The target was a putative endonuclease from Flavobacteriaceae.

Target sequence: MFFVYILFSKKLNRYYIGFTSNLSQRLDFHHNDTQSRKFTYKAEDWILHFTLECKSKEQAMAIEKHIKAMKSKTYIQNLVKYPEIKHKLLSKYNV

Starting nanobody, numbered sequentially along the chain: EVQLVESGGGLVQAGGSLRLSCVASGITLRNRPLAWYRQPPGNERDWVATIYRSYAYYADSVKGRFTVSRDNAKNTLYLQMNSLEPEDTATYYCWDLNSSIWGQGTLVTVSS

Predicted complex (target, then binder):
């Protein structure tokens, strides 16, 4: 089971988009790991904004790539506002 | 089938408190990312709070006044709302981030 997830920091006004097979472990890394963190940010206000359960790693990777390619905060906000977008993404990248 | 049913809304005076409940069926809320949203009259739904395992996140407008929590034994999500203001008037919805379903909501009206 794989998840596409999006974090938001109001302090930085930035979204972070990723995918994982273990959402809780990944959030622990983003919030608690001070030694091996991929992003050494001074922001501690990352919130979980969006999740999407995918049937495969390949589906999660394709959807993550799509969301990153949009380069649009409005699109990311709409992912939560309009559940039909989730269904369209899962159907389009049905791998 | 997954259902989320909100309750606990009502009319309350400014400065008052309410506790909202969201009872889930068809899924176990444990280990799921859950959120509260609210829709003020004539406006879009706004994010209020999110809970996932030990993590709780709040919108700035409610931070320090609202507390999100979960009772896994009752399969219920809670929102404790204190120091209510007229601007908190809205229909409140619970949301399971994974299932993409909304309940009917529960109306909170805060009078001055």
């Amino acid at each position: 089971m794989f998840f596409v997830y999006i974090l938001f920091s109001k302090k930085l006004n930035r979204y972070y988009i990723g995918f994982t097979s273990n959402l809780s472990q990944r959030l622990d890394f983003h919030h608690n790991d001070t030694q091996s963190r991929k992003f050494t940010y001074k922001a501690e206000d990352w919130i979980l904004h969006f999740t999407l359960e995918c049937k495969s790693k390949e589906q999660a990777m394709a959807i993550e790539k799509h969301i990153k390619a949009m380069k649009s905060k409005t699109y990311i906000q709409n992912l939560v506002k309009y559940p039909e977008i989730k269904h369209k993404l899962l159907s389009k990248y049905n791998v | 089938e997954v259902q989320l049913v909100e309750s606990g809304g009502g009319l309350v005076q400014a400065g008052g408190s309410l506790r909202l409940s969201c009872v889930a069926s068809g899924i176990t809320l444990r280990n799921r990312p859950l959120a509260w949203y609210r829709q003020p009259p004539g406006n879009e739904r706004d994010w209020v709070a999110t809970i996932y395992r030990s993590y709780a996140y709040y919108a700035d407008s409610v931070k320090g006044r609202f507390t999100v929590s979960r009772d896994n034994a009752k399969n219920t999500l809670y929102l404790q709302m204190n120091s209510l203001e007229p601007e908190d008037t809205a229909t409140y919805y619970c949301w399971d981030l994974n299932s993409s379903i909304w309940g009917q909501g529960t109306l909170v009206t805060v009078s001055s």

All structures and outcomes here were computed predictions, with nothing measured in the lab.

Predicted engagement of the target by the first variant, with Pro33 to Ala and Tyr55 to Phe, intensified. In CDR1, Pro33 had rested against target Leu48, whereas the smaller alanine only grazed Leu48 and Thr51. In CDR2, Phe55 kept the ring contacts with target Leu27, Asp28 and His31 but, lacking a hydroxyl, gave up the hydrogen bond to Asp28. Binder Arg53 also lost its packing against target Ser24. These losses did not explain the gain, and neither substitution could be credited alone. Both entered the working design.

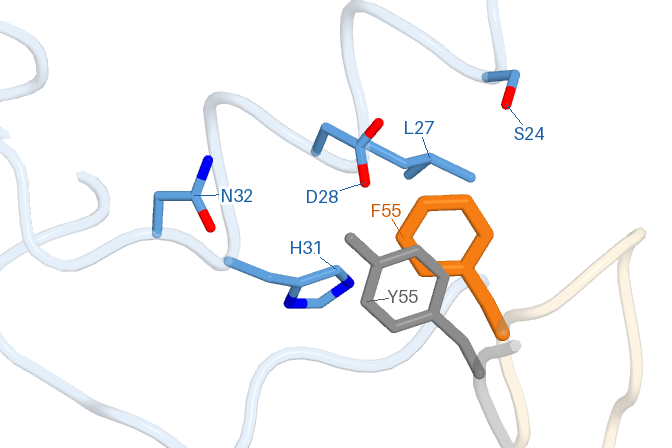
Tyr55 to Phe near target Leu27, Asp28 and His31, with the old side chain in gray, the new one in orange and target residues in blue. The close-ups each come from a single predicted structure, whose polar contacts are dashed; only those that persist from model to model count as bonds in the text.

Phe55 to Tyr, Leu97 to Ile and Ser100 to Leu seemed to leave predicted affinity far lower. In CDR3, the Leu97 backbone had hydrogen-bonded to target Lys86, while Ser100 had bonded to the same lysine and touched target Pro83. The variant could not be placed reliably on the target, so there were no new contacts to interpret.

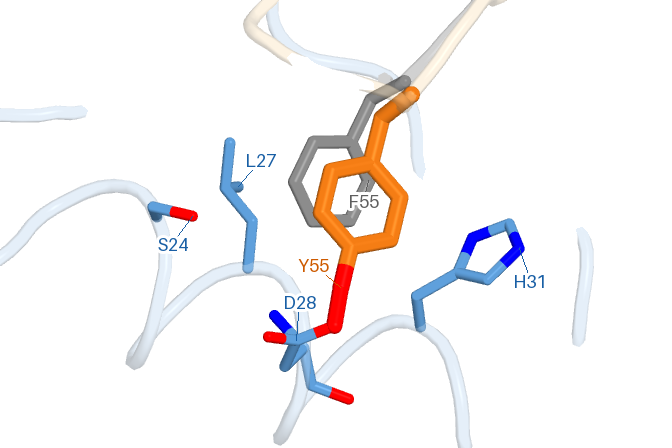
Phe55 to Tyr beside target Ser24, Leu27, Asp28 and His31.

Where Asn98 to Asp and Ser100 to Asn were made, modelled affinity fell steeply. Both original CDR3 residues had hydrogen-bonded to target Lys86, Asn98 through its backbone. No dependable complex emerged. An acid near a lysine might look attractive, but the added charge or the larger polar group at position 100 may have disturbed the loop's fit.

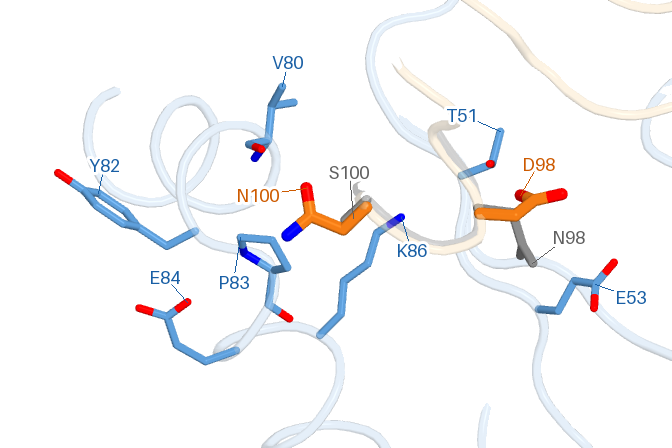
Asn98 to Asp and Ser100 to Asn, overlaid on the earlier pose near target Thr51, Pro83 and Lys86.

With Phe55 to Tyr, Tyr57 to Asn and Ser100 to Leu, the binder was predicted to come out ahead of the working design. Leu100 traded serine's hydrogen bond for packing against target Val80, Pro83 and Lys86, a largely nonpolar surface that plausibly suited leucine. In CDR2, Tyr57 had hydrogen-bonded to target His31 and spread across Trp46, Ile47 and Leu48. The compact Asn57 still touched His31 and bonded to the Trp46 backbone, while Tyr55 lay against target Leu27 and His31. Binder Thr50 replaced Tyr52 against target Leu48, and binder Arg53 again leaned on target Ser24.

All three substitutions were carried forward. Tyr55 and Leu100 had also been in the second variant, so the contrast pointed to harm from Ile97, help from Asn57, or both.

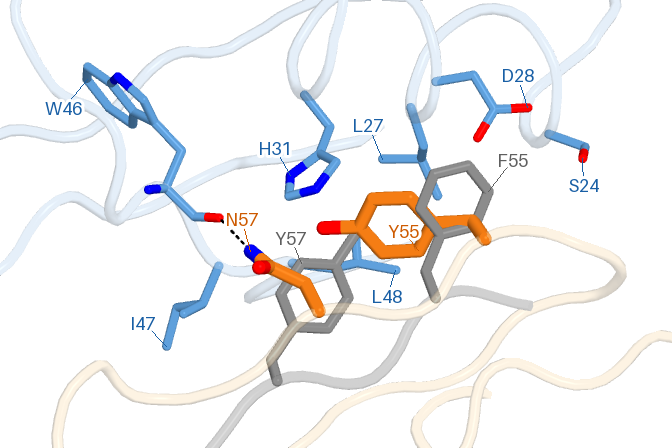
Phe55 to Tyr and Tyr57 to Asn, with target Leu27, His31, Trp46, Ile47 and Leu48.

Computed engagement by the variant with Tyr55 to Lys and Leu100 to Tyr waned sharply, leaving no trustworthy binding geometry. Lysine put a flexible, charged chain where a ring had covered target Leu27 and His31. Tyrosine may also have been too bulky for leucine's place against target Val80, Pro83 and Lys86.

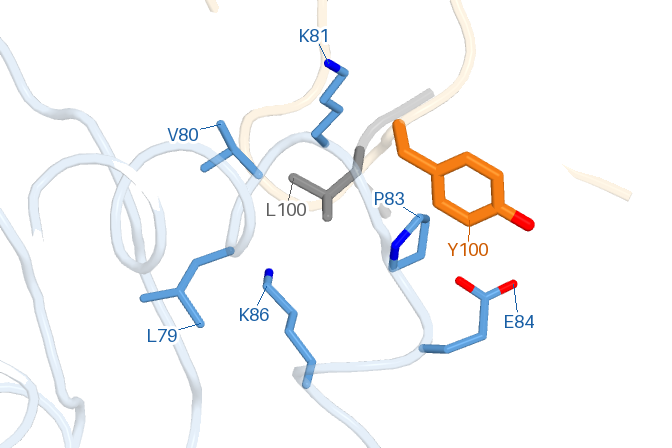
Leu100 to Tyr, superimposed on the earlier pose beside target Val80, Pro83 and Lys86.

Asn57 to Ser with Leu100 to Met appeared to leave expected affinity much lower, and the binder's position was uncertain. Serine may have been too short to reproduce asparagine's bond to the backbone of target Trp46. Methionine remained nonpolar but lacked the branched shape that had fitted against target Val80 and Pro83.

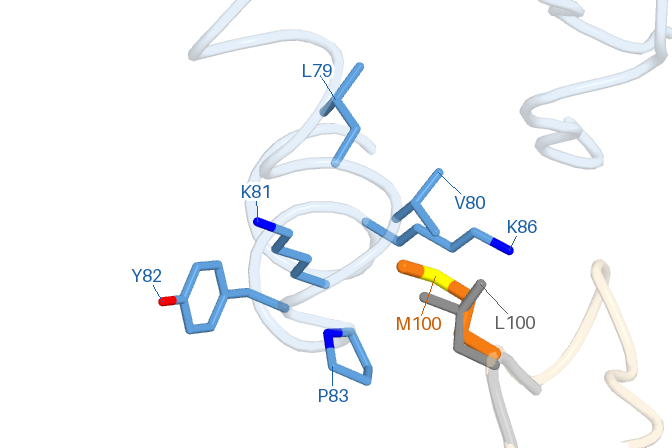
Leu100 to Met among target Leu79, Val80, Pro83 and Lys86.

When Tyr55 to Ser and Leu97 to Glu were introduced, predicted affinity dropped a long way. Serine removed the ring that had met target Leu27 and His31, and glutamate brought a charge to the position adjoining target Leu48. Lost nonpolar contact at both sites was a reasonable inference, though no reliable structure was available to confirm it.

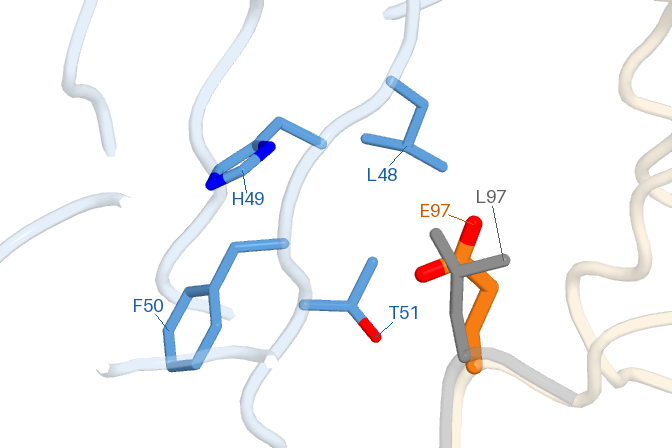
Leu97 to Glu, laid onto the earlier pose along target Leu48, His49, Phe50 and Thr51.

The variant with Leu97 to Thr and Leu100 to Glu came out far behind the working design in the prediction, without a settled orientation. The two CDR3 leucines had covered target Leu48 and the patch around target Pro83, respectively. Polar replacements cost more to remove from water, which may have outweighed any attraction between glutamate and target Lys86.

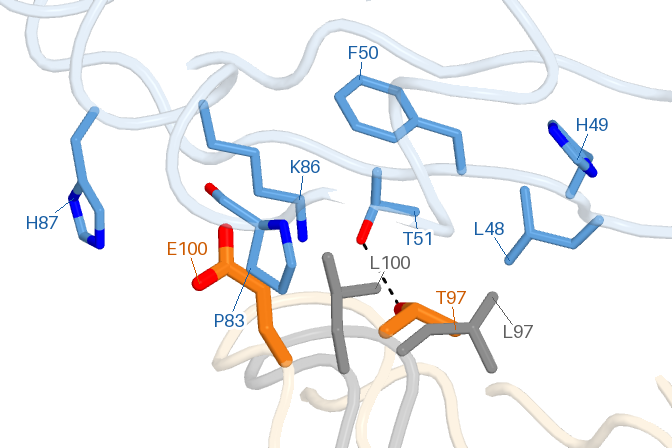
Leu97 to Thr and Leu100 to Glu near target Leu48, Thr51, Pro83 and Lys86.

With Tyr55 to His, Asn57 to Asp and Leu97 to Asp, modelled engagement waned and the binder shifted on the target. His55 kept only target Leu27, and Asp57 left target His31 and Trp46 for Ile47. Asp97 gave up target Leu48 but formed a hydrogen bond to Thr51 and a salt bridge with Lys86.

In the binder's framework, Tyr37 gained contacts with target Val80 and Pro83, and Glu44 bonded to target Tyr82. Meanwhile, binder Trp47, Thr50 and Trp95 lost their packing against target Ile47, Leu48 and Val80, respectively. The new polar bonds apparently did not repay the lost nonpolar contact.

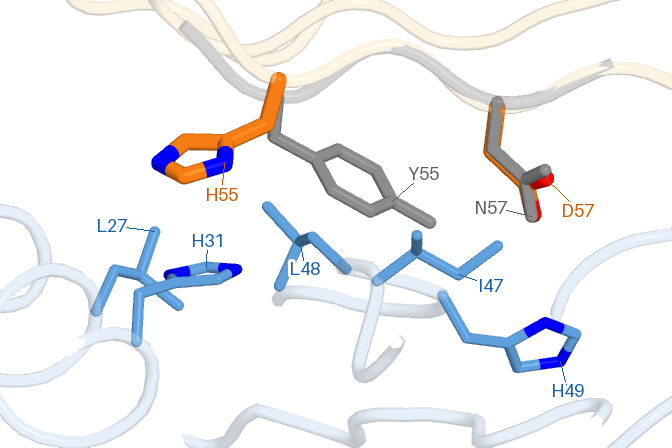
Tyr55 to His and Asn57 to Asp near target Leu27, His31 and Ile47, with the old binder laid onto the new pose.

Tyr52 to Lys and Tyr55 to Phe seemed to leave computed affinity far lower, with no credible docking arrangement. Tyr52, in CDR2, had lain across Leu23, Ser24 and Leu27 on a target helix. Since Phe55 had been tolerated in an earlier background, suspicion fell mainly on placing a charged lysine against those leucines.

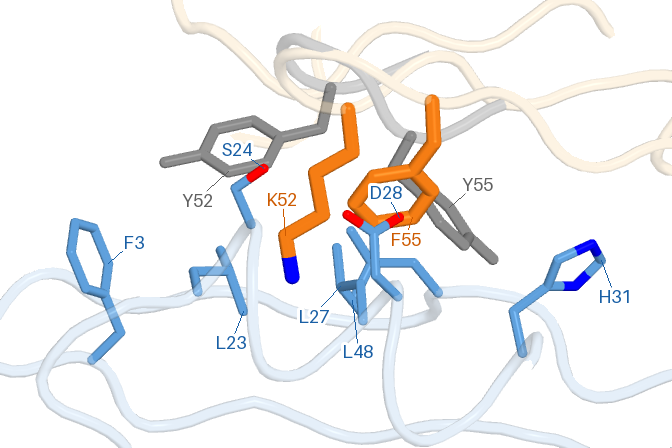
Tyr52 to Lys and Tyr55 to Phe, overlaid on the earlier pose by target Leu23, Ser24, Leu27 and His31.

Where Ser54 to Thr, Leu97 to Ile and Leu100 to Gln were made, expected affinity slipped badly and the complex was poorly defined. Ser54, in CDR2, had only skimmed target Ser24 and Asp28, making the CDR3 changes likelier causes. Isoleucine moved the side-chain branch closer to the backbone beside target Leu48, and glutamine offered a polar amide to target Val80 and Pro83.

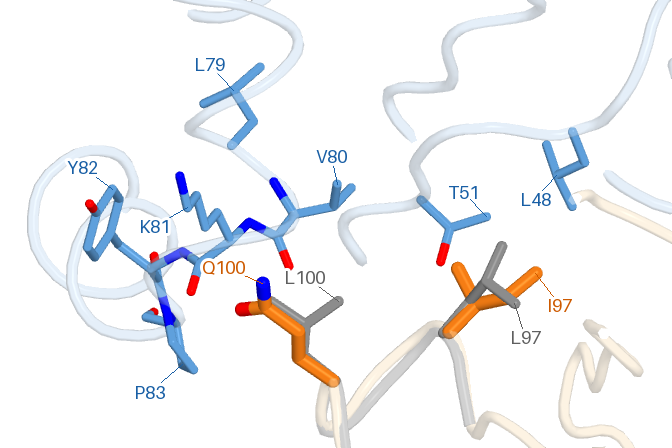
Leu97 to Ile and Leu100 to Gln, set on the earlier pose near target Leu48, Val80 and Pro83.

Arg30 to Ser with Leu100 to Ser was predicted to finish far behind the working design, and gave no convincing placement. Arg30, in CDR1, had made no lasting target contact. The likelier cause was the loss of leucine's reach across target Val80, Pro83 and Lys86, although serine had served at position 100 in earlier designs carrying Tyr57.

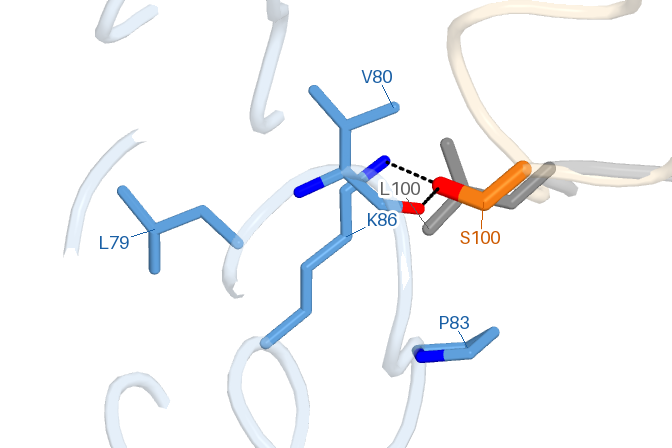
Leu100 to Ser facing target Leu79, Val80, Pro83 and Lys86.

Predicted engagement by the variant with Tyr52 to Leu, Arg53 to Tyr and Asn98 to Asp weakened greatly. Tyr52 and Arg53 had met the target helix around Ser24, and the Asn98 backbone had bonded to target Lys86. Asp98 had now featured in two large losses, but without a reliable structure its effect could not be separated from the reshaping of CDR2.

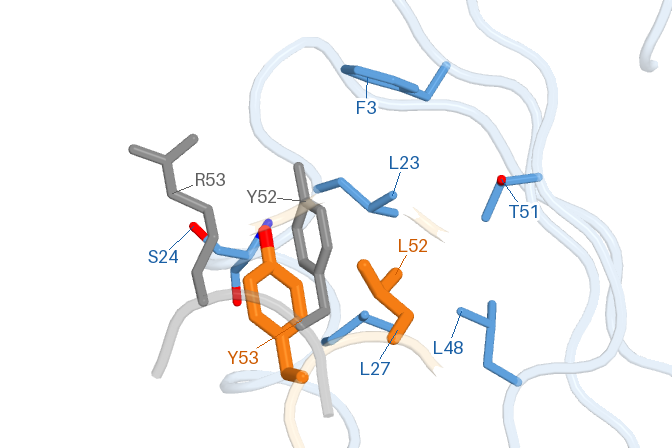
Tyr52 to Leu and Arg53 to Tyr beside target Leu23, Ser24 and Leu27.

Ala33 to His and Leu100 to Gln appeared to leave modelled affinity much lower, with the binding mode unresolved. Alanine had scarcely reached target Leu48, and a histidine ring may have crowded that space. Glutamine again put a polar group where leucine had met target Val80 and Pro83.

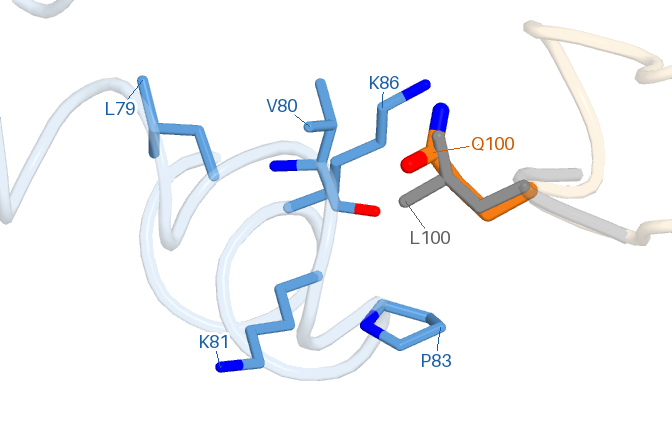
Leu100 to Gln, superimposed on the earlier pose among target Val80, Pro83 and Lys86.

Once Tyr52 to Arg and Tyr55 to Phe were made, computed affinity fell heavily and no clear fit remained. This echoed the Lys52 variant, which also carried Phe55. A long, positively charged side chain seemed a poor replacement for the aromatic face against target Leu23 and Leu27.

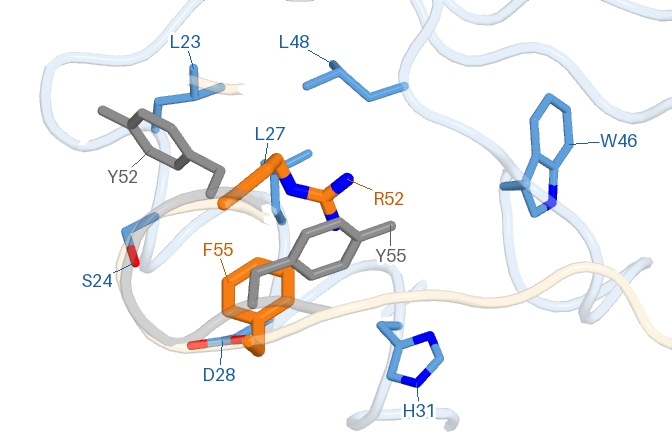
Tyr52 to Arg and Tyr55 to Phe, laid onto the earlier pose near target Leu23, Leu27, Asp28 and His31.

Arg30 to Ser with Leu97 to Tyr was predicted to come out ahead of the working design. Tyr97 retained leucine's packing against target Leu48 and its backbone bond to target Lys86. It also reached target His49 and hydrogen-bonded to the Leu48 backbone, so a ring bearing a hydroxyl seemed well matched to this strand. Position 30 made no persistent contact before or after, which made Tyr97 the likelier contributor, although it was not tested alone. Both substitutions joined the working design.

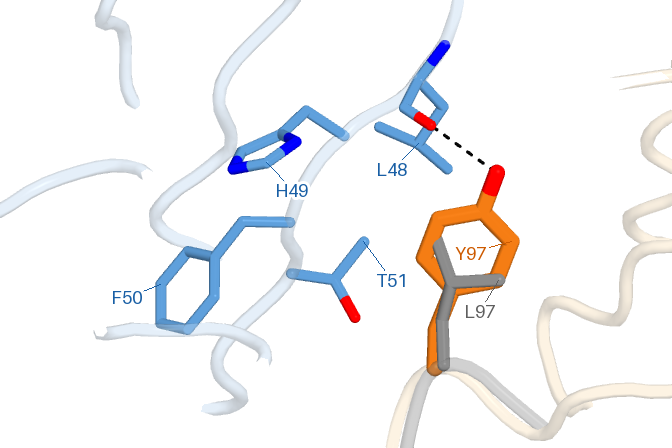
Leu97 to Tyr alongside target Leu48, His49, Phe50 and Thr51.

Expected engagement by the variant with Tyr52 to Leu and Tyr97 to Glu waned severely, and its contacts could not be assigned with confidence. Two rings were removed together, one from target Leu23 and Ser24, the other from target Leu48 and His49. As in earlier variants, an acid at position 97 accompanied a loss, perhaps because it suited the nonpolar Leu48 poorly.

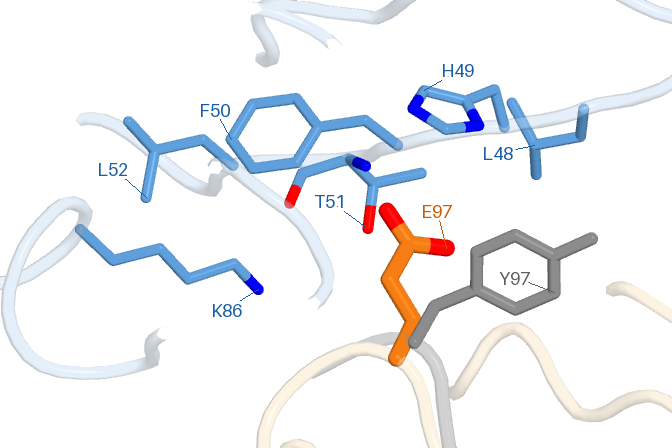
Tyr97 to Glu, overlaid on the earlier pose near target Leu48, His49 and Lys86.

Arg32 to His, Asn57 to Arg and Tyr97 to Ile seemed to leave predicted affinity lower. Position 32, in CDR1, had no stable target contact in either form. Arg57 still touched target His31 but lost the hydrogen bond to it, and bonded to the backbone of target Glu44 instead of Trp46. Ile97 lay against target Leu48 and Phe50, without tyrosine's His49 contact or either hydrogen bond. Binder Thr50 also parted from target Leu48. Nonpolar contact at position 97 apparently did not make up for these changes.

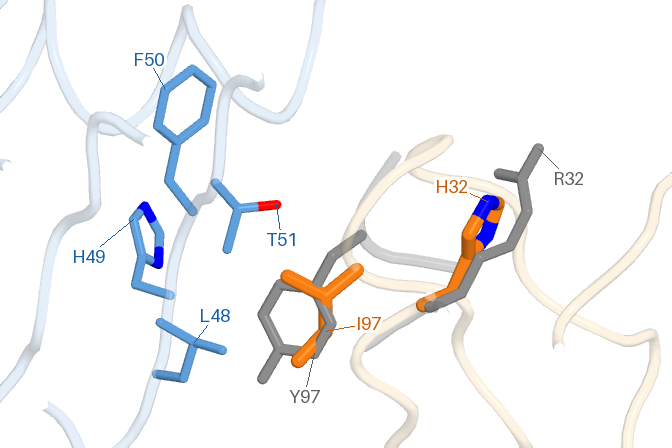
Tyr97 to Ile and Arg32 to His, with target Leu48, His49, Phe50 and Thr51.

Where Tyr55 to Ile and Tyr97 to Ala were made, modelled affinity plunged and no dependable complex was found. Alanine was presumably too small to span target Leu48 and His49, and its side chain could not hydrogen-bond. Isoleucine lacked the flat face that Tyr55 had presented to target Leu27, Asp28 and His31.

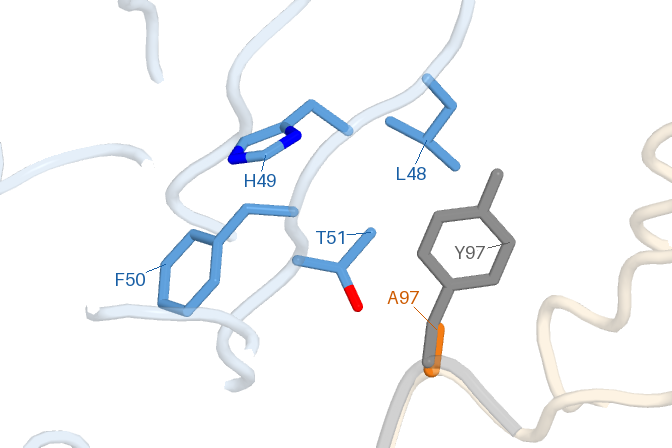
Tyr97 to Ala, set on the earlier pose beside target Leu48, His49, Phe50 and Thr51.

The best design overall carried Arg30 to Ser, Pro33 to Ala, Tyr57 to Asn, Leu97 to Tyr and Ser100 to Leu, with position 55 back at its original tyrosine. It was predicted to be far better than the start, with moderate confidence in the modelled interface.

Final sequence: EVQLVESGGGLVQAGGSLRLSCVASGITLSNRALAWYRQPPGNERDWVATIYRSYANYADSVKGRFTVSRDNAKNTLYLQMNSLEPEDTATYYCWDYNSLIWGQGTLVTVSS

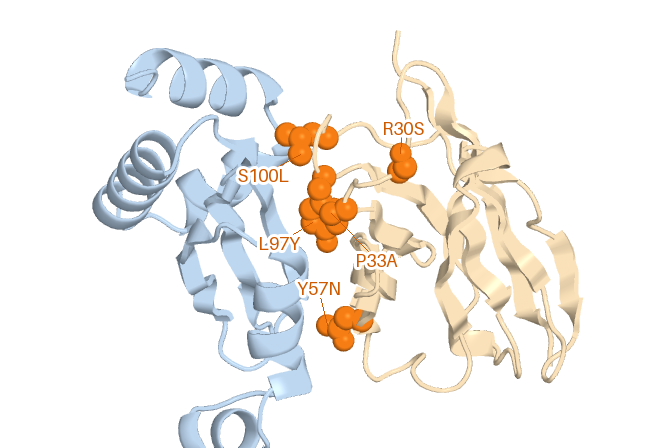
The whole final complex, with the target in pale blue, the binder in pale orange and side chains that differ from the start as orange spheres.

The predictions favored a binder that covered three neighboring target surfaces. On the helix from Leu23 to His31, they favored aromatic rings at binder positions 52 and 55, with binder Arg53 alongside target Ser24. Around target Trp46 to His49, they favored packing combined with hydrogen bonds to the target backbone: a compact Asn57 bridging target His31 and Trp46, and Tyr97 lying across target Leu48 and His49, supported by binder Trp47 and Thr50. At target Val80, Pro83 and Lys86, they favored a branched, nonpolar Leu100 together with binder Trp95, while the backbones of binder residues 97 and 98 held the lysine.

The predictions disfavored variants that removed the ring at position 52, put anything tried other than Tyr or Phe at 55, placed acids at 97, 98 or 100, or replaced Asn57 or Leu100 once these were present. Because every variant combined substitutions, these preferences were inferences about individual positions. Taken together, they favored keeping the target's nonpolar patches covered and adding hydrogen bonds where that cover was preserved.